The surface covered by this nanobody is a patch of helices and neighbouring loops on the ascorbate-specific PTS system EIIA component from Halanaerobiales, whose sequence here may be one domain of the protein. All structures and binding changes come from a computational model that assesses predicted interfaces, and none is measured.

Target sequence: MISEYLTKDNINLGFKAENWEAAIKKSGSILEANDLIEPEYIDAMIEMVKDKGAYIVITPGLALPHARPEKGAKKNGLSLLTLKEPVEFGHSKNDPVKVVISFCAADDSTHTQMLSELAEFLKDKKNVNYIKEVGSKKELLSYFENYDRGGESNEDLDSMRSRTGQQSYS

Starting nanobody: QVQLQESGGGLVQAGGSLRLSCAASGSGIHRYLLGWYRQAPGKEREFVAAILGDIYTFYADSVKGRFTISRDNAKNTVYLQMNSLKPEDTAVYYCAVIDFADLRAQYWGQGTQVTVSS

The two are predicted to dock like this:
């Protein structure tokens, strides 16, 4: 679940980026500072945009920089960066960008799973709009935790809780 | 093992329309970026369109506004609606599983021929 990858150490709100490259560098530096990637992973993310364009801007205002696991991913994780001023990445429909969520995964299976979970979360425009306007890391973390809970029936959760002590989502 | 089966190719007059289908199967197939490449005689295989989930779409510039990709996740089927067809759209169209991290096809279908007559 997405909330498992986020802490206050993975979040930066209101960063001033000169351009899209600086935004990806900052988002990647958060991953590096948390020992999730080697520095080359940041270069790989930037090179993909230079080579393939802004395909990573998958919904209005939000980019998902990422690279192949073998390009320097050490562990599974996310960084969440919001920009003080929106930045053009070059996407014909979804620019400008205000939210940058970089992700990394140590293997292909986890990479595909993380992408799928992020894409499902981002499908709801309310989620994207919330992140654009959030003023506090604490509130943002609570928002993701509530999202991870909100897809389950209360009756089913009560039954499962008596056995496992954890919620499950399907 | 991923399996991809295309259908819907054929001969069509310029200005006409055609709809391609790709039935996809395999473990976790709903989590993949699925799409279409095409290869004209004597040319390299080129990207046409892709879809992630059922709403995130990507198009080559040459087909924007004319082609529409869609996906039925319940059936694991991807569709390519091709309108306003031109002779230069003549190619073998391949369904593909595409890695979103590098936009490279991981698996290919056998292809379906589209021929647009002038």
């Amino acid at each position: 679940m997405i909330s498992e990858y986020l802490t206050k150490d993975n979040i930066n709100l209101g960063f001033k980026a000169e351009n899209w490259e600086a935004a990806i560098k900052k988002s990647g530096s958060i991953l590096e500072a948390n020992d999730l990637i080697e520095p080359e992973y940041i270069d790989a993310m930037i090179e993909m945009v230079k080579d393939k364009g802004a395909y990573i801007v998958i919904t209005p205002g939000l980019a998902l920089p990422h690279a192949r696991p073998e390009k320097g991913a050490k562990k599974n994780g996310l960084s969440l960066l919001t920009l003080k001023e929106p930045v053009e990445f070059g996407h014909s429909k979804n620019d400008p960008v205000k939210v940058v969520i970089s992700f990394c995964a140590a293997d292909d299976s986890t990479h595909t799973q993380m992408l799928s979970e992020l894409a499902e979360f981002l499908k709801d425009k309310k989620n994207v709009n919330y992140i654009k306007e959030v003023g506090s890391k604490k509130e943002l973390l609570s928002y993701f935790e509530n999202y991870d809970r909100g897809g389950e029936s209360n009756e089913d959760l009560d039954s499962m809780r008596s056995r496992t002590g954890q919620q499950s989502y399907s | 093992q991923v399996q991809l089966q295309e259908s819907g190719g054929g001969l069509v007059q310029a200005g006409g329309s055609l709809r391609l289908s790709c039935a996809a199967s395999g473990s976790g197939i709903h989590r993949y970026l699925l799409g279409w490449y095409r290869q004209a005689p004597g040319k390299e295989r080129e990207f046409v369109a892709a879809i992630l989930g059922d709403i995130y779409t990507f198009y080559a510039d040459s087909v924007k506004g004319r082609f529409t990709i869609s996906r039925d996740n319940a059936k694991n089927t991807v569709y390519l609606q091709m309108n306003s067809l031109k002779p230069e759209d003549t190619a073998v169209y391949y369904c593909a599983v595409i890695d979103f991290a590098d936009l490279r096809a991981q698996y290919w279908g056998q292809g379906t021929q589209v021929t647009v007559s002038s």

Numbering is sequential along each chain rather than by an antibody scheme. Each round mutates the template, the best binder so far. Mutations always refer to the binder.

## Round 1

Tyr56His/Phe58His/Gln106Lys alters two CDR2 aromatics and a CDR3 residue with no steady contact. Tyr56 rests on target Ile58 and Ala119 and hydrogen-bonds to the target backbone at Ala119 and Lys123, while Phe58 lies against target Tyr55 and Ile58.

The variant is predicted to be less able to bind and is dropped. His56 touches and hydrogen-bonds to target Ile58 but misses the helix, His58 keeps only target Tyr55, and Lys106 stays free. The shorter reach at position 56 may contribute.

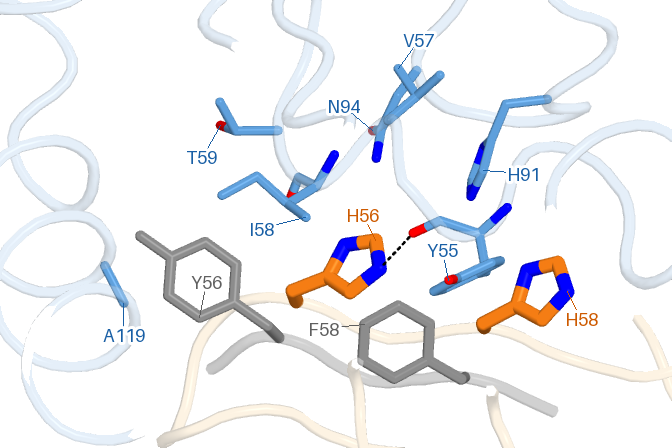
Tyr56His/Phe58His near target Tyr55, Ile58 and Ala119, with old side chains gray, new ones orange and target residues blue. In every panel, a dashed line is a polar contact in that particular model; the discussion ignores those that don't recur across predictions.

## Round 2

Tyr56Ile/Phe58His/Leu103Phe changes the same aromatics and CDR3 Leu103, which lies on target Lys52 and Tyr55.

In the model, this combination seems to hurt binding and is not kept. Phe103 retains both neighbours and His58 hydrogen-bonds to the backbone of target Lys52, but Ile56 reaches only target Ile58. The salt bridge from binder Asp54 to target Lys123 also disappears, suggesting that CDR2 sits less closely against the helix.

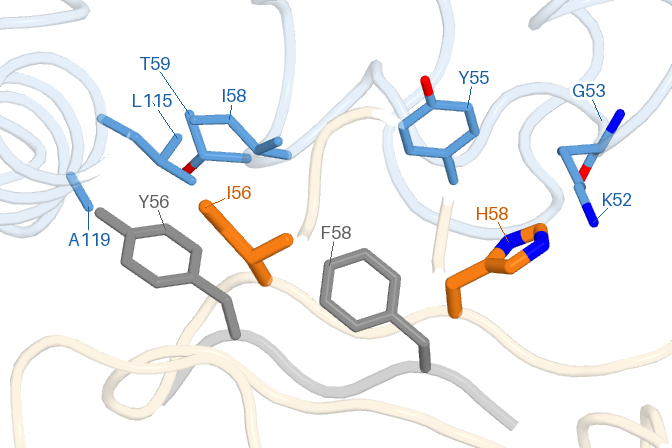
Tyr56Ile/Phe58His near target Lys52, Tyr55, Ile58 and Ala119.

## Round 3

Tyr56Gly alone removes the side chain that spans target Ile58 and Ala119.

Judged against the template, the predicted hold is looser, so Tyr56 stays. Gly56 only grazes target Ile58, although binder Ile55 now meets target Ala119. This isolated change suggests that the hydrophobic surface between the target's loop and helix needs a side chain to cover it.

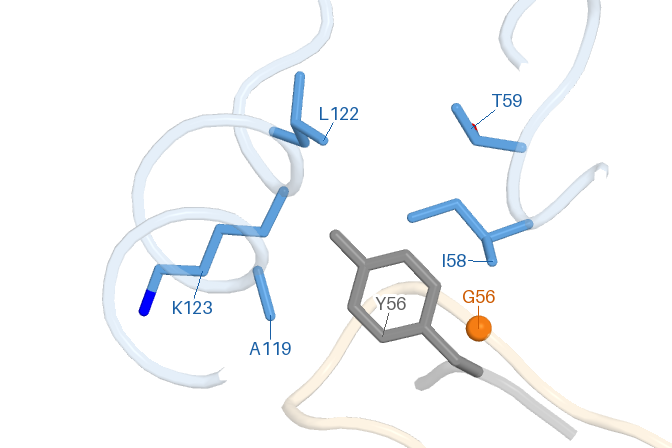
Tyr56Gly near target Ile58, Ala119 and Lys123.

## Round 4

Tyr32Phe/Phe58Pro/Asp99Asn/Asp102Glu alters non-contacting Tyr32 in CDR1, the Phe58 ring on target Tyr55 and Ile58, and two CDR3 acids. Asp99 forms a salt bridge with target Arg68, and Asp102 touches target Met48 and Arg68.

The variant is expected to be far less able to bind and is discarded. The model cannot place it reliably, so no contacts explain the result. Lost charge at position 99 and a backbone distorted by proline are both plausible causes.

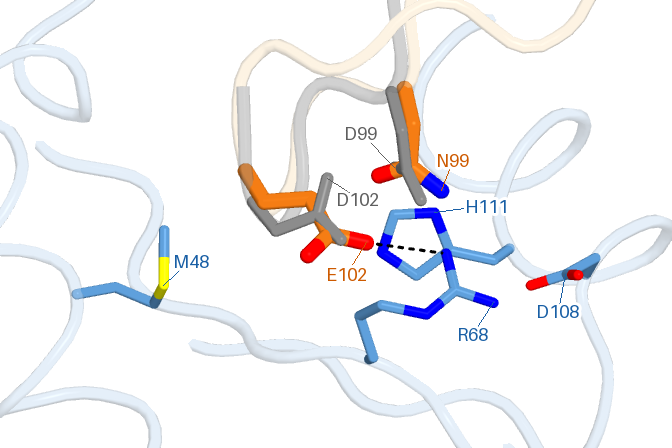
Asp99Asn/Asp102Glu near target Met48, Arg68, Asp108 and His111.

## Round 5

Tyr56Phe/Phe100Asn/Leu103Ile removes the Tyr56 hydroxyl, reshapes Leu103 on target Lys52 and Tyr55, and replaces Phe100. That CDR3 ring sits among target Tyr55, Ile58, His66 and Leu115.

These mutations seem to hurt computed binding severely, and the template stands. No dependable binding mode emerges. A small polar asparagine would poorly fill the hydrophobic site of Phe100, though its effect is not isolated.

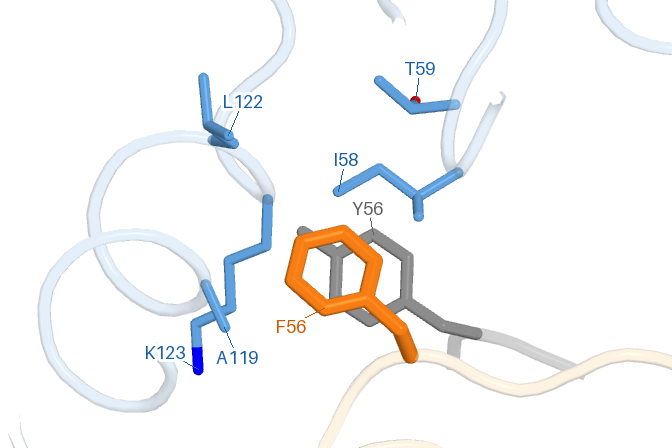
Tyr56Phe near target Ile58, Thr59, Ala119, Leu122 and Lys123.

## Round 6

Arg31Ile/Tyr56Gly/Phe58His combines changes to both CDR2 aromatics with one in CDR1, where Arg31 hydrogen-bonds to target Gln113 and touches target Ser116.

The modelled hold is looser than the template's, and the variant is set aside. Ile31 meets target Thr112 and Ser116 without the hydrogen bond, and Gly56 again makes minimal contact. Binder Asp54 loses its salt bridge and Phe100 its backbone hydrogen bonds. Gly56, unfavorable alone, probably accounts for part of the loss.

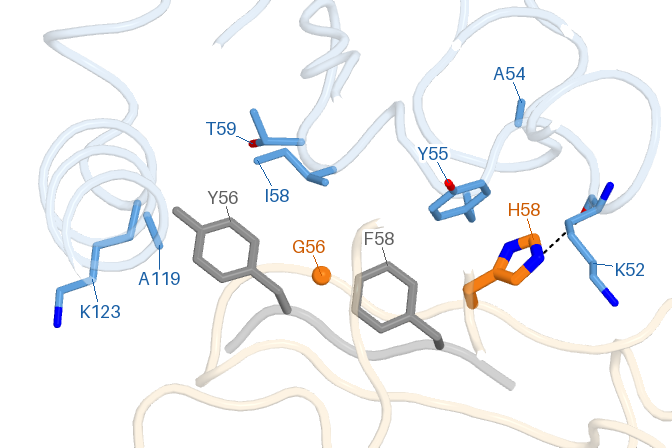
Tyr56Gly/Phe58His near target Lys52, Tyr55, Ile58 and Ala119.

## Round 7

Ile55Val/Arg104Glu/Gln106Lys shortens CDR2 Ile55, which touches target Lys123, and changes the charge of two CDR3 residues without steady contacts.

The variant is predicted to be better able to bind and becomes the template. Val55 keeps its contact, Lys106 remains free, and Glu104 forms a salt bridge with target Lys52. Elsewhere, binder Tyr32 reaches target Thr112 and Lys64 hydrogen-bonds to target Ser92, though binder Asp99 approaches the like-charged target Asp108. The new charge pair is a plausible but unisolated source of the gain.

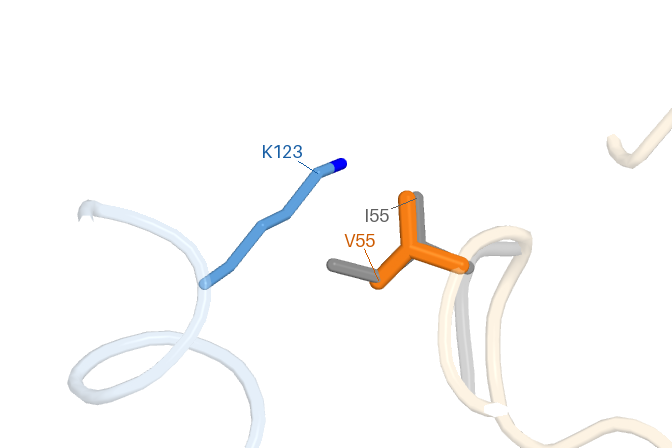
Ile55Val beside target Lys123.

## Round 8

Arg31Met/Tyr56Arg/Phe100His changes Arg31, now against target Thr112, together with Tyr56 and Phe100, the rings that share target Ile58.

The set seems to hurt predicted binding greatly and is rejected. The binder's position is too uncertain to assign contacts. Both rings give way to more polar groups on a hydrophobic surface, and Arg56 might also repel target Lys123.

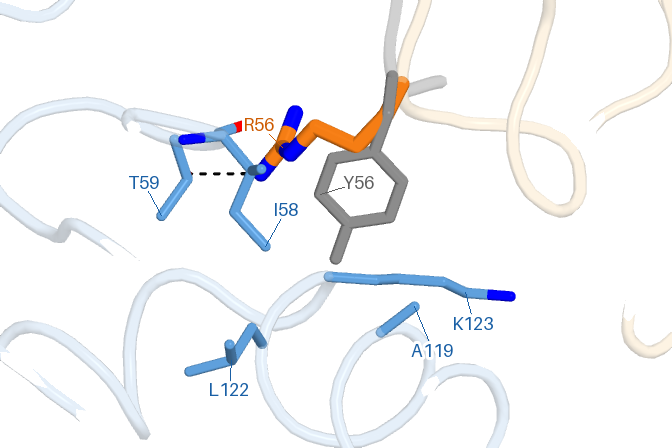
Tyr56Arg near target Ile58, Ala119 and Lys123.

## Round 9

His30Arg/Leu33Ala/Tyr56Phe/Asp99Glu alters two non-contacting CDR1 residues, Tyr56 on target Ile58 and Ala119, and Asp99, which pairs with target Arg68 near target Asp108.

Against the template, the computed hold is firmer, and all four mutations are carried forward. Arg30 and Ala33 make no steady contact. Phe56 gives up the hydrogen bonds but nestles among target Ile58, Thr59, Ala119, Leu122 and Lys123. Glu99 keeps the salt bridge, hydrogen-bonds to target His111 and no longer crowds target Asp108.

Closer hydrophobic contact and a better-placed acid could both contribute. The presence of Phe56 here suggests that the other mutations drove the loss in round 5.

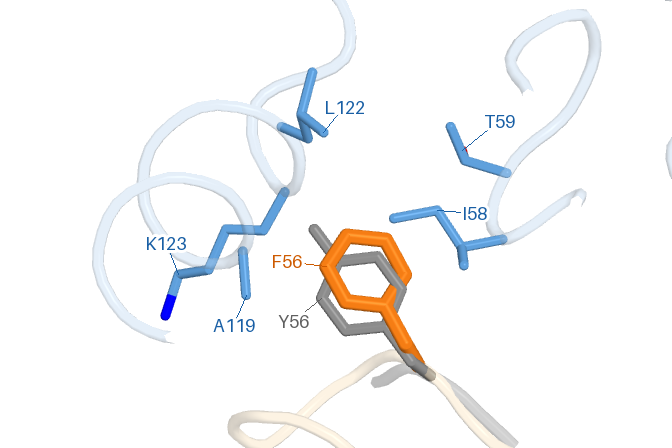
Tyr56Phe near target Ile58, Thr59, Ala119, Leu122 and Lys123.

## Round 10

Arg31Asn/Asp54Ile/Phe58Gln/Glu99Gln replaces Arg31 on target Gln113 and Ser116, Phe58 on target Tyr55 and Ile58, and the acids paired with target Lys123 and Arg68.

The variant is expected to be less able to bind and is not retained. Asn31, Gln58 and Gln99 all form hydrogen bonds, and binder Lys106 pairs with target Asp108. However, both original salt bridges vanish and binder Phe100 leaves target Tyr55 and His66. The new polar contacts apparently do not compensate.

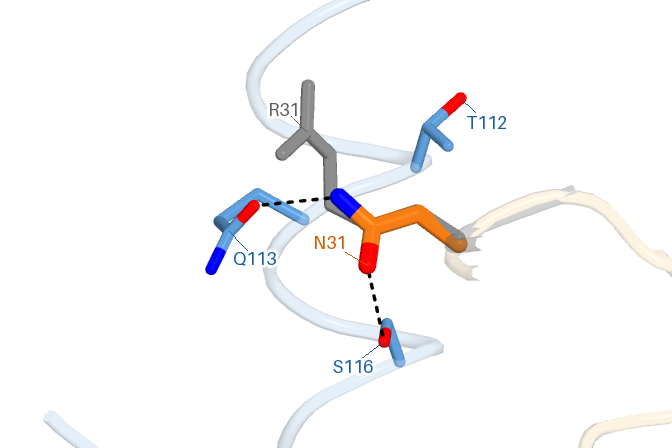
Arg31Asn near target Thr112, Gln113 and Ser116.

## Round 11

Tyr32Ser/Asp54Glu/Leu103His changes the residues that meet target Thr112, Lys123 and Tyr55, respectively.

In the prediction, these changes seem to hurt binding badly, leaving the template in place. Ser32 and Glu54 lose steady contact, while His103 touches target Lys52 and Tyr55. Glu54 keeps the charge but not the salt bridge, so side-chain length may matter there.

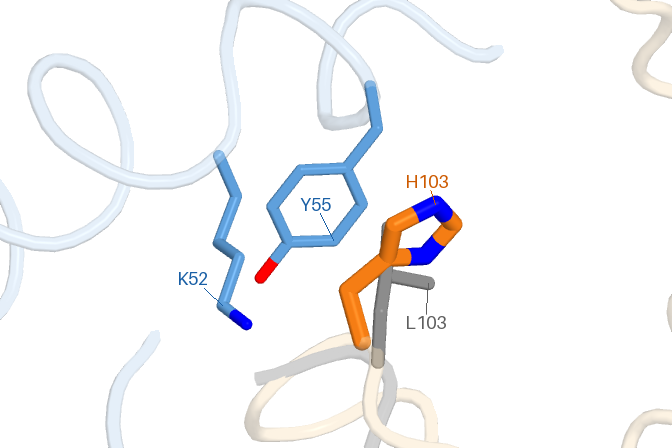
Leu103His beside target Lys52 and Tyr55.

## Round 12

Leu52Arg/Phe56Leu/Phe58Tyr/Leu103Ser alters CDR2 Leu52 on target Leu115 and Ala119, both phenylalanines flanking target Ile58, and Leu103 on target Tyr55.

The predicted hold is far looser than the template's, and the variant is dropped. It has no reliable placement. A charge against target Leu115, together with less hydrophobic cover at positions 56 and 103, could be responsible.

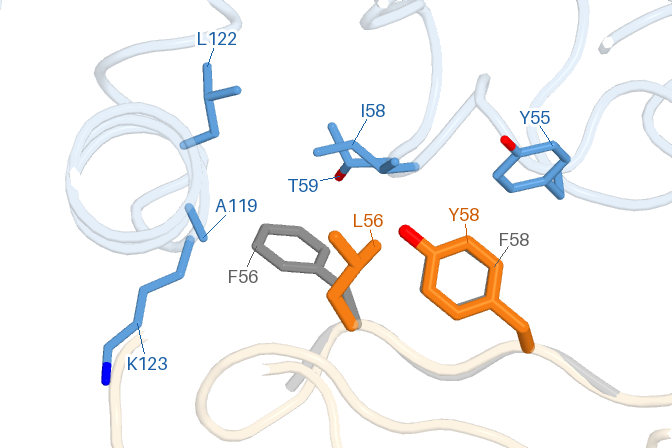
Phe56Leu/Phe58Tyr, overlaid on the template's pose, near target Tyr55, Ile58, Ala119 and Leu122.

## Round 13

Tyr32Leu/Asp54Asn/Phe56Trp/Asp102Tyr changes Tyr32 on target Thr112, Asp54 paired with target Lys123, Phe56 between loop and helix, and Asp102 on target Met48.

The variant is modelled as far less able to bind and is discarded. The binder shifts, and Tyr102 gains target Arg68 and His111. Leu32 and Asn54 lose contact, Trp56 touches only target Tyr55 and Ile58, and binder Leu52 leaves the helix. The larger rings may be incompatible with the original seating.

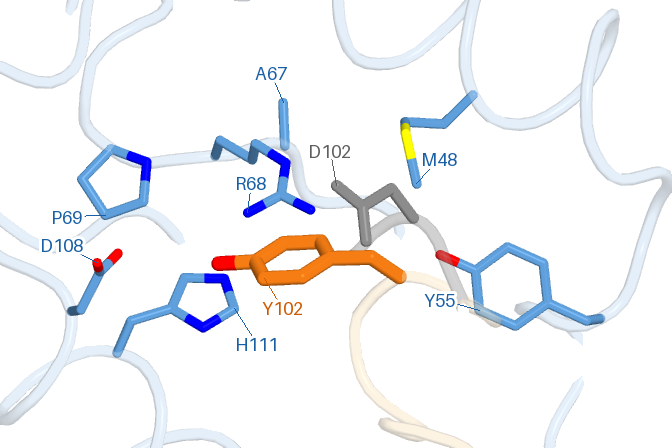
Asp102Tyr near target Met48, Arg68 and His111.

## Round 14

Phe58His alone replaces the ring lying against target Tyr55 and Ile58.

The mutation seems to help predicted binding and joins the template. His58 touches only target Tyr55, binder Arg31 regains its hydrogen bond to target Gln113, and binder Phe100 loses contact with target His66. These contacts do not clearly explain the gain. Earlier His58 variants all replaced Tyr56 too, which may have masked a benefit.

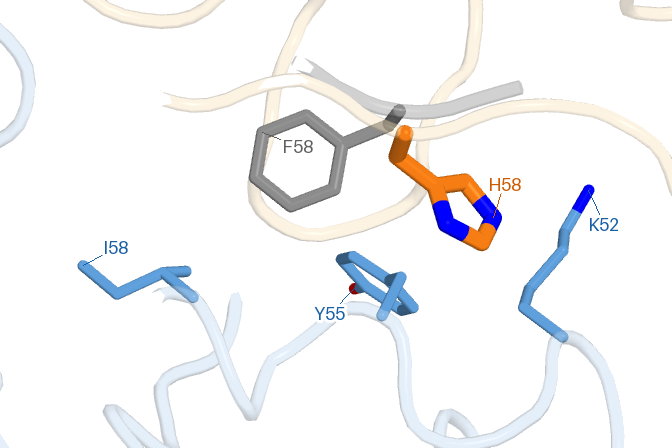
Phe58His near target Lys52, Tyr55 and Ile58.

## Round 15

Arg31Leu/Phe56Gly/Phe100Trp replaces Arg31 at target Gln113 and Ser116, removes the Phe56 ring between loop and helix, and enlarges Phe100 on target Tyr55, Ile58 and Leu115.

Relative to the template, the computed hold is looser, and nothing is kept. Trp100 retains those neighbours, Leu31 keeps only target Ser116, and Gly56 scarcely reaches target Ile58. As in round 3, the vacated space at position 56 is a likely cost.

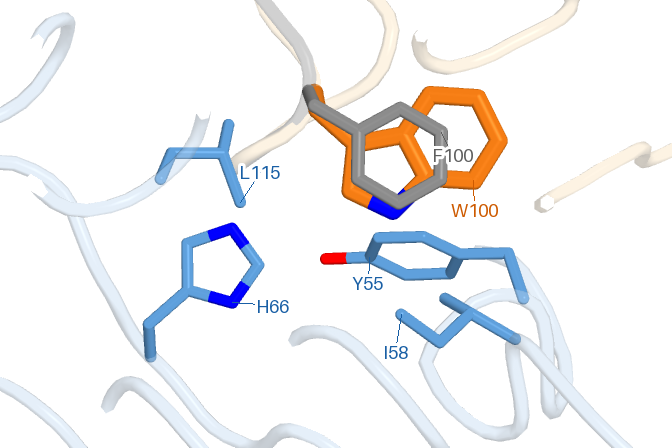
Phe100Trp near target Tyr55, Ile58, His66 and Leu115.

## Round 16

Leu103Tyr alone puts a phenol ring in place of the leucine on target Lys52 and Tyr55.

The variant is predicted to be far less able to bind, so Leu103 stays. Tyr103 keeps both neighbours, but binder Ala101 loses target Ala67 and its backbone hydrogen bond to target Tyr55, while binder Phe100 regains target His66. The ring may displace the CDR3 tip, although these modest changes hardly explain so large a loss.

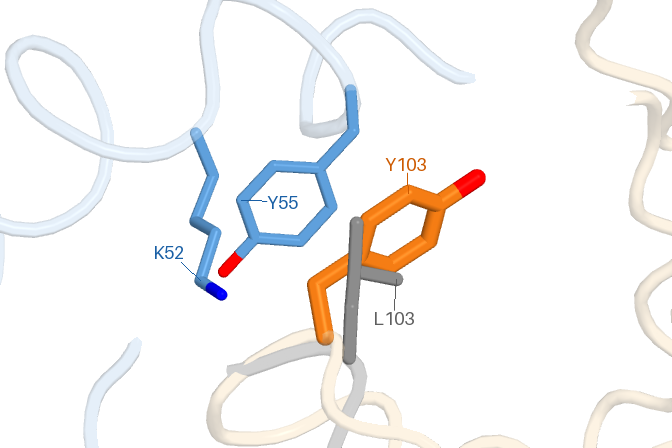
Leu103Tyr beside target Lys52 and Tyr55.

## Round 17

Leu52Ala/Phe100Leu/Leu103Thr shrinks the two residues that share target Leu115, along with Leu103 on target Lys52 and Tyr55.

The combination seems to hurt modelled binding severely and is rejected. No trustworthy complex is predicted. The combined loss of hydrophobic bulk is a reasonable explanation, but individual effects cannot be separated.

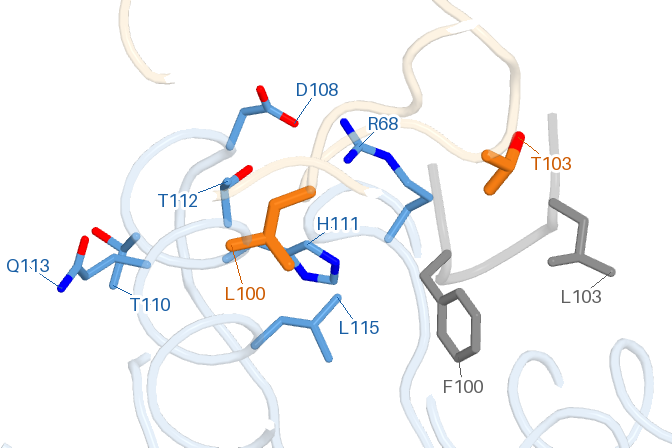
Phe100Leu/Leu103Thr, overlaid on the template's pose, with target Arg68, His111 and Leu115.

## Resulting design

The best design is that of round 14, carrying His30Arg/Leu33Ala/Ile55Val/Tyr56Phe/Phe58His/Asp99Glu/Arg104Glu/Gln106Lys. It is predicted to bind far better than the start, with a confidently modelled interface.

Final nanobody: QVQLQESGGGLVQAGGSLRLSCAASGSGIRRYALGWYRQAPGKEREFVAAILGDVFTHYADSVKGRFTISRDNAKNTVYLQMNSLKPEDTAVYYCAVIEFADLEAKYWGQGTQVTVSS

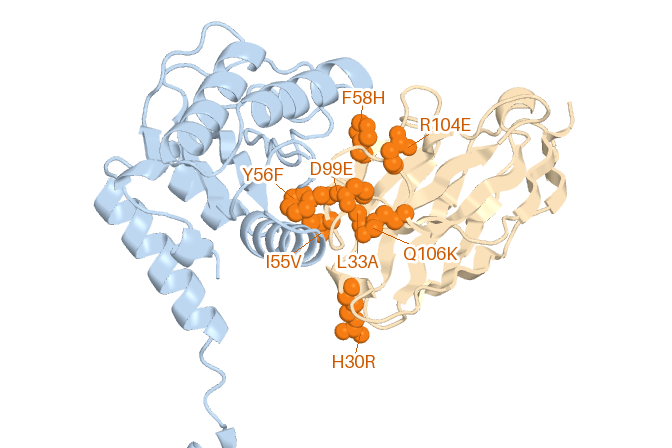
The whole final complex, with the target pale blue, the binder pale orange and side chains that differ from the start as orange spheres.

The predictions favor a hydrophobic centre on target Tyr55, Ile58, Leu115 and Ala119, covered by binder Leu52, Phe56, Phe100 and Leu103. Position 56 suits a ring of phenylalanine's size, position 103 fares best with leucine, and position 58 prefers histidine to phenylalanine in the one direct comparison.

Around this centre, they favor acids that reach the target's basic residues: binder Asp54 for target Lys123, Glu99 for target Arg68, and Glu104 for target Lys52. Binder Arg31 and the Ala101 backbone add hydrogen bonds.

They most directly disfavor glycine at position 56 and tyrosine at 103. On the weaker evidence of combined mutations, they also argue against small or polar replacements at 52 and 100, neutralizing the acids at 54 and 99, and lengthening Asp54.